# Tuning a nanobody against UPF0102 protein OP8BY_2147

The target was the bacterial UPF0102 protein OP8BY_2147.

Target sequence: MEKDKVGSLPFGRWGEDIAAEYLEKKGFRILDRHFQFHHTEIDLVAHDGQYLVFIEVKTRSSGDFGCPEEAITERKKAHLRRAAEGYLYLNQLNNIDCRFDVISILFSDGQPPAIEHLVNAFE

Starting nanobody, numbered sequentially along its chain: EVQLVESGGGLVQPGGSLTLSCAASGFTFSEAVLAWYRQAPGKKRELVAGITRSGAIGYMDSVKGRFTISRDNAKNSVYLQMNSLRAEDTAVYYCAAYVGPDWDETYWGQGTLVTVSS

Backbone model:
Amino acid sequence: MEKDKVGSLPFGRWGEDIAAEYLEKKGFRILDRHFQFHHTEIDLVAHDGQYLVFIEVKTRSSGDFGCPEEAITERKKAHLRRAAEGYLYLNQLNNIDCRFDVISILFSDGQPPAIEHLVNAFE
Amino acid sequence: EVQLVESGGGLVQPGGSLTLSCAASGFTFSEAVLAWYRQAPGKKRELVAGITRSGAIGYMDSVKGRFTISRDNAKNSVYLQMNSLRAEDTAVYYCAAYVGPDWDETYWGQGTLVTVSS
């Protein structure tokens, strides 16, 4: 699943670099990138004020299937929740407000990448 | 007024090299994401390489290992070093900048032609 995302996307993980810098401009503090726990991964982990935010970055190119708002599957949500639980466990974090965000980046023909940030995209 | 001015295009033989330059003005260059696009005759414009504020770099697969993007914030310039050029690299090359608080403003140069031909 992780390889399908990276191997089928233009520019590999560069979209995640763009997302991290976008979030830093908005006052987020990036804590981790490409955090792995067993067979799960979180693209970015960050603080937004009191929130510990787990972030999925979706990168698409022009001609790709779907619209920018395509929902995350239930399987992927479960995947992200397991990774987030792993993060909290490994860092001994308790009583912390958490949320899941999605950043969608579209690399359009003839246009620079478009960035869309879905705050609290699921629980 | 925002301006992006490309230079360095020309005619080159296969296997040759060129350096493209893009001089920018009218925005805070150090806060921008910079990119090079290209458009071959009859094709859609495609992203070739990009570089973030912090220097994180991405390349399209077909140019990886042959092209190098760089930025010089002191000179408000972004560069594309193109090595081992091939006929399929023939295109008009455009400099692009994503600017503004959320990178929601996009500016383009007028382009510089690169022709790779024997």

Every structure described here, and every gain, loss or lack of change in binding, was computed rather than measured.

## 1. W103Q

The first candidate put glutamine in place of the nanobody's Trp103, a CDR3 residue that lay against the target's Glu21, Tyr22, Lys25 and Ile115. The mutation was predicted to destabilize the complex severely, so the starting design remained the reference, the best design so far and the basis for the next candidate. The mutant could not be placed reliably on the target. Glutamine probably could not replace the broad nonpolar face of the ring.

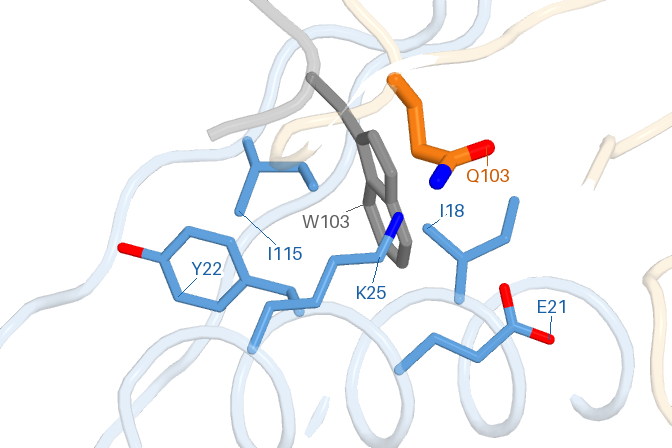
W103Q beside target residues Ile18, Glu21, Tyr22, Lys25 and Ile115, with the old side chain in gray, the new one in orange and the target's residues in blue. In every panel, a dashed line is a polar contact in that particular model; the description keeps to bonds found in a majority of the models.

## 2. G50Y

Gly50 in CDR2, which only grazed the target's Trp14, became tyrosine. This was expected to reduce affinity, and the mutation was dropped. No trustworthy binding geometry emerged to explain the result, although a large ring may simply not fit where there had been no side chain.

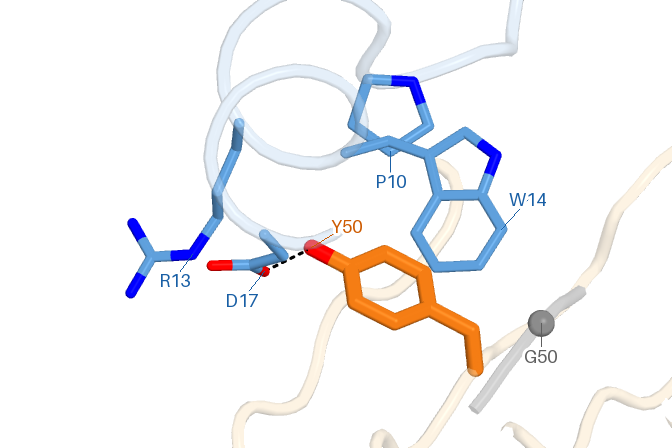
G50Y with the target's Pro10, Arg13, Trp14 and Asp17.

## 3. S54K

Ser54 in CDR2 hydrogen-bonded to the target's Glu21 through both backbone and side chain. Replacing it with lysine was expected to enhance affinity greatly, and this candidate became the reference. Lys54 rested along Glu21 and formed a salt bridge with the target's Glu24, one helical turn away. Its reach and positive charge probably suited this acidic patch, outweighing a lost contact between the binder's Trp103 and the target's Ile115.

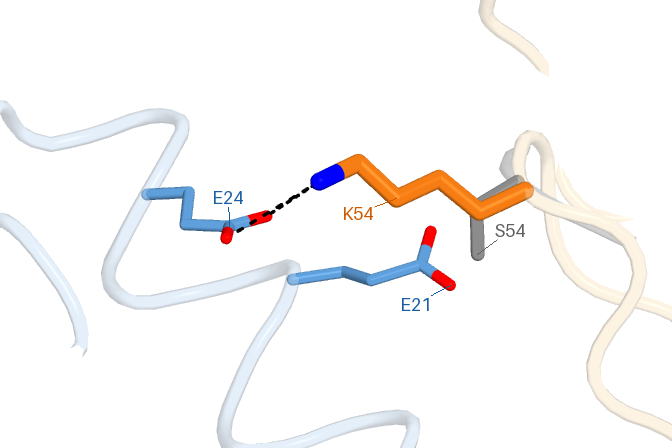
S54K next to the target's Glu21 and Glu24.

## 4. R53T

The neighboring Arg53, which leaned on the target's Glu21 and made salt bridges with Glu21 and Glu24, was changed to threonine. Predicted affinity hardly moved, and the reference stayed. Thr53 hydrogen-bonded to Glu21 through its backbone and hydroxyl, which may have compensated for the missing charge pairs.

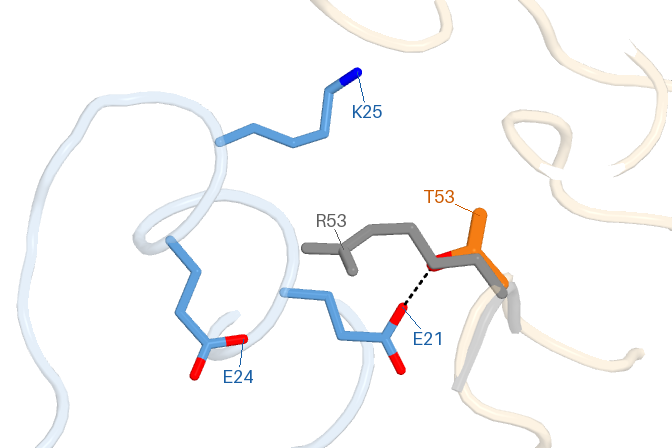
R53T among target residues Glu21, Glu24 and Lys25.

## 5. P101A

Alanine replaced Pro101, a CDR3 residue whose backbone hydrogen-bonded to the target's Lys25. The complex was predicted to be about as stable as before, so proline was retained. Ala101 made the same bond, suggesting that the contact did not depend on the proline ring.

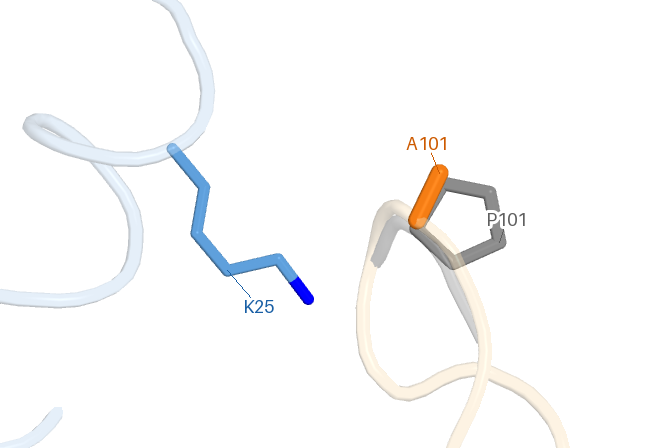
P101A shown with the target's Lys25.

## 6. Y98L

Tyr98 in CDR3 sat against Pro112 and Pro113 in a target loop. Leucine at this position was predicted to stabilize the complex, and it joined Lys54 in a new reference. Leu98 touched the same prolines, while the binder's Trp103 regained its contact with the target's Ile115. The smaller hydrophobic side chain may have let CDR3 settle more snugly.

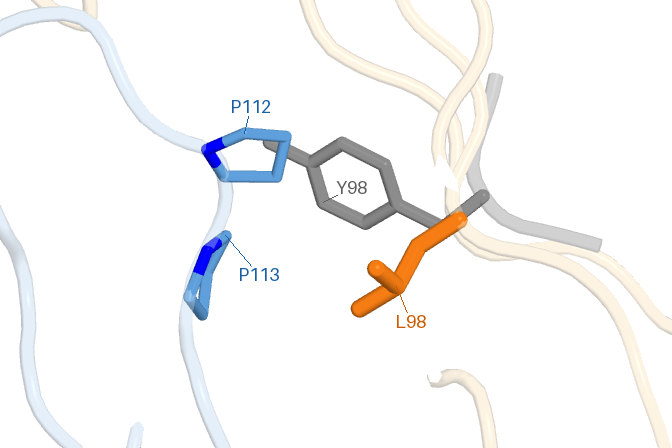
Y98L alongside the target's Pro112 and Pro113.

## 7. R53T with Leu98 present

Threonine was tried at position 53 of the updated reference. Here Arg53 made a backbone hydrogen bond to the target's Glu21 and salt bridges to Glu21 and Glu24, but also lay against the positively charged Lys25. The predicted effect was again neutral, and arginine stayed. Thr53 bonded to Glu21 as before. Losing the salt bridges was perhaps offset by the hydroxyl's hydrogen bond and by relief from like-charge repulsion.

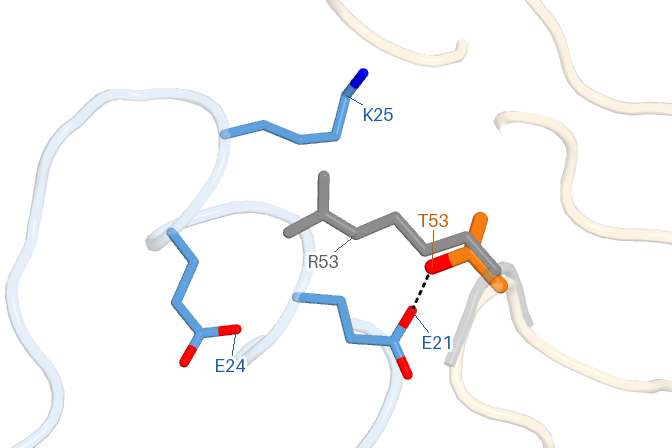
R53T with the target's Glu21, Glu24 and Lys25 in view.

## 8. D102G

Asp102 in CDR3, the salt-bridge partner of the target's Lys26, was cut back to glycine. Expected affinity remained much the same, and the mutation was not kept. Gly102 only brushed the target's Tyr22 and Ile115. The binder's Arg45, Trp103 and Trp108 also lost their packing with Gly110, Ile115 and Pro112, respectively. The contacts did not explain why these losses cost so little.

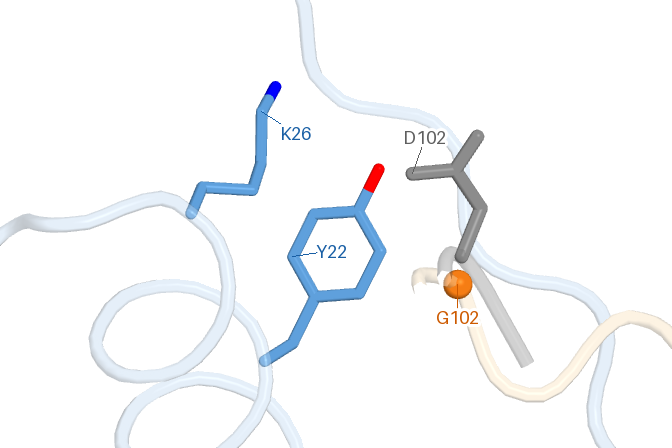
D102G near target residues Tyr22 and Lys26.

## 9. E31A

Glu31 in CDR1 had only a glancing contact with the target's Lys25. Swapping it for alanine was predicted neither to stabilize nor to destabilize the complex, leaving the reference in place. Ala31 had no consistent partner, and the binder's Trp103 slipped off the target's Ile115. Position 31 seemed too peripheral to matter much.

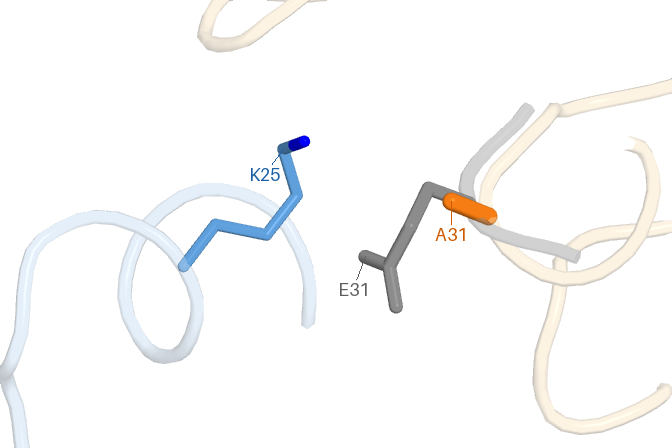
E31A and the target's Lys25.

## 10. T52G

This candidate removed the side chain of Thr52 in CDR2, which nestled against the target's Trp14 and Glu21 and hydrogen-bonded to the latter. The mutation was expected to reduce affinity sharply and was discarded. Gly52 made only faint contact with the target's Trp14, Ile18 and Glu21. Elsewhere, the binder's Arg53 lost its salt bridge to Glu24, and its Arg45 and Trp108 lost packing against the target loop. The threonine may therefore have helped seat the wider interface.

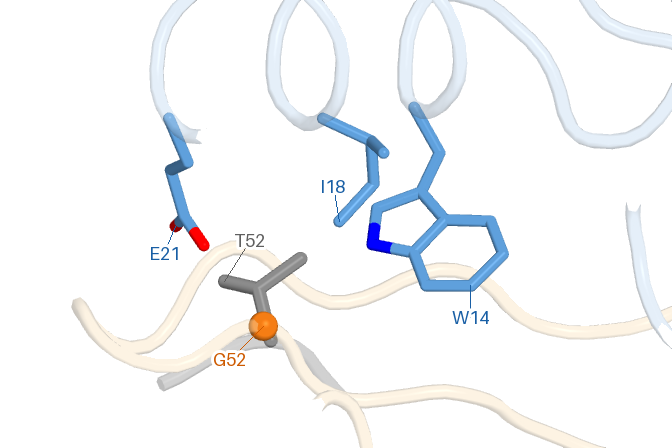
T52G beside the target's Trp14, Ile18 and Glu21.

## 11. K54Y

The binder's Lys54 lay along the target's Glu21, bonded to it through the backbone and paired with Glu24. A tyrosine here was predicted to destabilize the complex, so lysine was kept. Tyr54 still touched Glu21, but the backbone bond was gone, and neither it nor Arg53 formed a salt bridge with Glu24. Together with the serine comparison, this suggested that charge mattered more here than size.

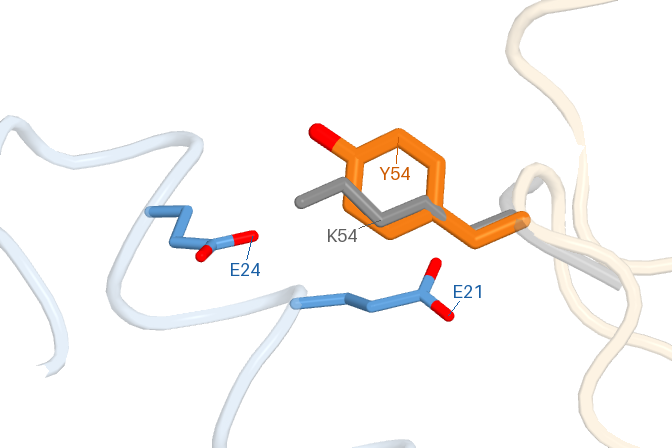
K54Y with target residues Glu21 and Glu24.

## 12. T52I

Thr52, with its contacts to the target's Trp14 and Glu21, was next changed to isoleucine, which is also branched but has no hydroxyl. The mutation was expected to reduce affinity and was not adopted. Ile52 touched the target's Trp14, Asp17 and Glu21 without hydrogen bonding. The binder also lost packing from Val33 to Trp14 and from Arg45 to Gly110, along with the salt bridge from Arg53 to Glu24. Nonpolar bulk apparently replaced only part of what threonine supplied.

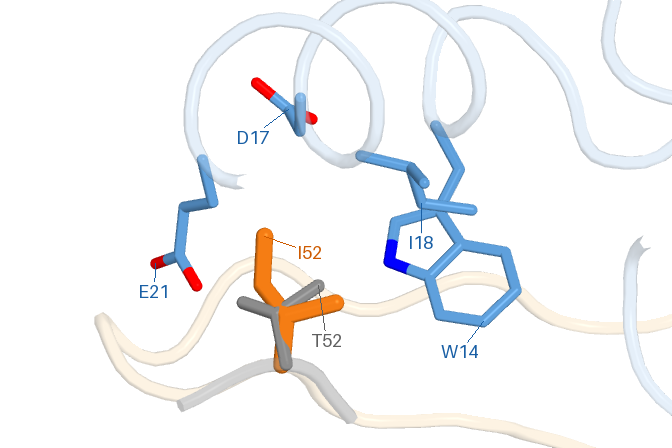
T52I among the target's Trp14, Asp17, Ile18 and Glu21.

## 13. T52N

Asparagine offered a polar alternative to Thr52 at the same spot against the target's Trp14 and Glu21. It was predicted to destabilize the complex greatly, and the reference held. The modelled arrangement was too uncertain to interpret, though a flat amide may be a poor match for a site occupied by compact, branched threonine.

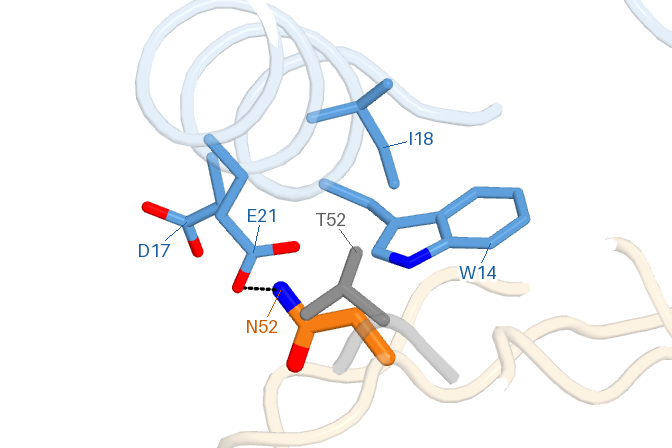
T52N shown with target residues Trp14, Asp17, Ile18 and Glu21.

## 14. V33I

Val33 in CDR1, which touched the target's Trp14, was lengthened by one carbon to isoleucine. This was expected to enhance affinity, and the candidate became the reference, carrying Lys54 and Leu98 with it. Ile33 kept the Trp14 contact and also reached the target's Ile18, probably covering this hydrophobic face of the helix more fully.

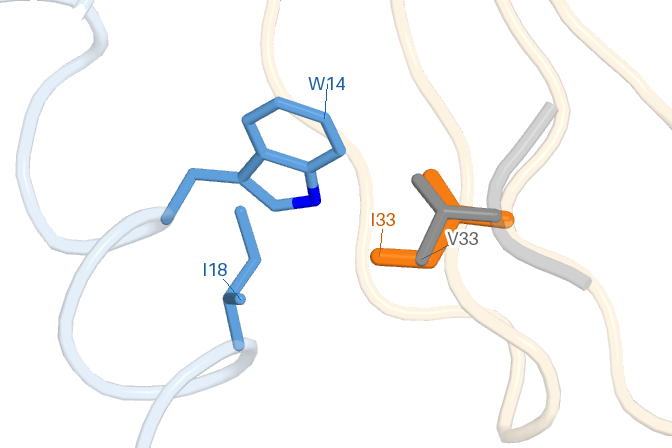
V33I next to the target's Trp14 and Ile18.

## 15. T52N with Ile33 present

Asparagine was tried again in the new reference, where Thr52 still met the target's Trp14 and hydrogen-bonded to Glu21. Once more it was expected to reduce affinity steeply, and threonine stayed. Asn52 touched and hydrogen-bonded to Glu21 but lost Trp14, while the binder's Arg53 disengaged from Glu24 and Lys25. New CDR3 contacts, from Pro101 to the target's Lys25 and from Asp102 to Tyr22, did not make up the difference. A hydrogen bond at position 52 seemed insufficient without threonine's shape.

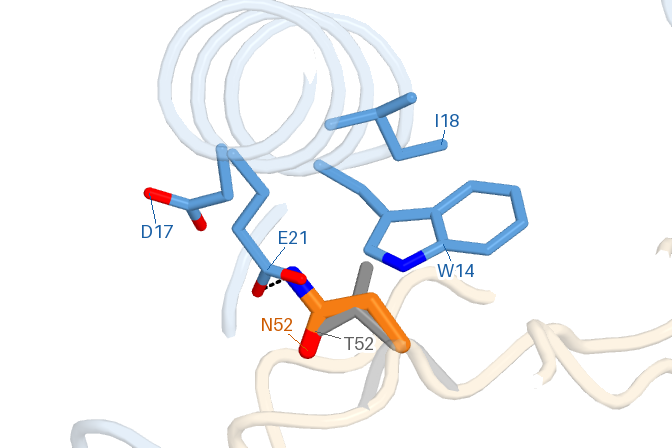
T52N near the target's Trp14, Asp17, Ile18 and Glu21, with the old binder superimposed on the new pose.

## 16. W103F

Phenylalanine replaced Trp103, which by now spanned the target's Ile18, Glu21, Tyr22, Lys25 and Ile115. Predicted stability was essentially unchanged, and tryptophan was retained. Phe103 kept all those partners except Ile18, and the binder's Asp102 gained contact with Tyr22. Given the glutamine result, a large hydrophobic ring seemed to be the important feature.

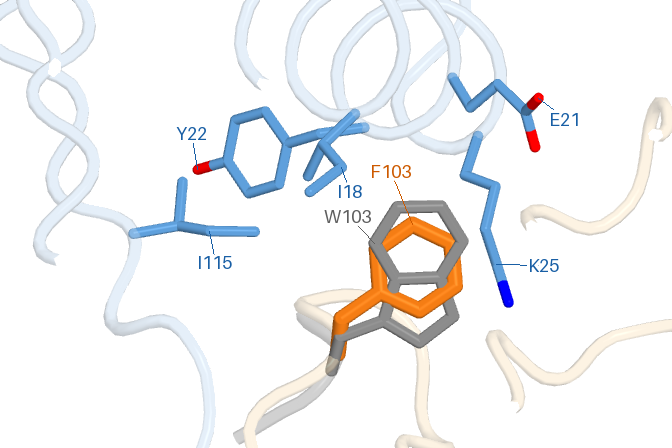
W103F amid the target's Ile18, Glu21, Tyr22, Lys25 and Ile115.

## 17. I57R

Ile57 in CDR2, which just skimmed the target's Trp14, became arginine. No appreciable change in affinity was predicted, and the reference stood. Arg57 was equally marginal in its contact with Trp14, so the position probably contributed little with either side chain.

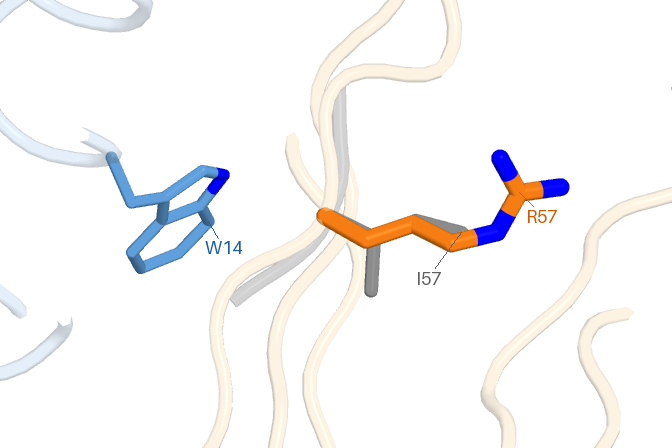
I57R beside the target's Trp14.

## The resulting design

The best design overall was candidate 14, combining V33I, S54K and Y98L. Together these mutations were expected to enhance affinity greatly over the start, and the interface was modelled with confidence.

Final sequence: EVQLVESGGGLVQPGGSLTLSCAASGFTFSEAILAWYRQAPGKKRELVAGITRKGAIGYMDSVKGRFTISRDNAKNSVYLQMNSLRAEDTAVYYCAALVGPDWDETYWGQGTLVTVSS

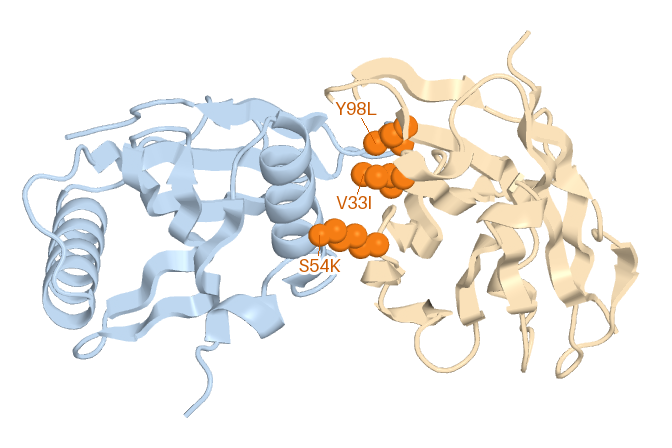
The whole final complex, with the target in pale blue, the binder in pale orange and the side chains that differ from the start as orange spheres.

## What this target wants from a binder

Along the target helix, the predictions favored hydrophobic contact next to complementary charge. The binder's Ile33 covered the target's Trp14 and Ile18, and an aromatic residue at 103, tryptophan or phenylalanine, lay across the surface around Tyr22. Lys54 reached the acidic Glu21 and Glu24. Thr52 outperformed every replacement tried, probably because it both fitted against Trp14 and offered a hydroxyl to Glu21.

At the target's Pro112 and Pro113, the predictions preferred leucine to tyrosine at binder position 98. The framework also took part: Tyr37 and Arg45 hydrogen-bonded to the backbone of the target's Gln111 and Gly110, respectively, and Leu47 and Met60 met its Phe11. These positions were not mutated, so their preferences remained untested.

Binder positions 31, 53, 57, 101 and 102 tolerated the mutations tried, even where a salt bridge was lost. The changes to avoid, according to the predictions, were a bulky ring at 50, glycine, isoleucine or asparagine at 52, giving up the lysine at 54, and trading the ring at 103 for a polar side chain such as glutamine.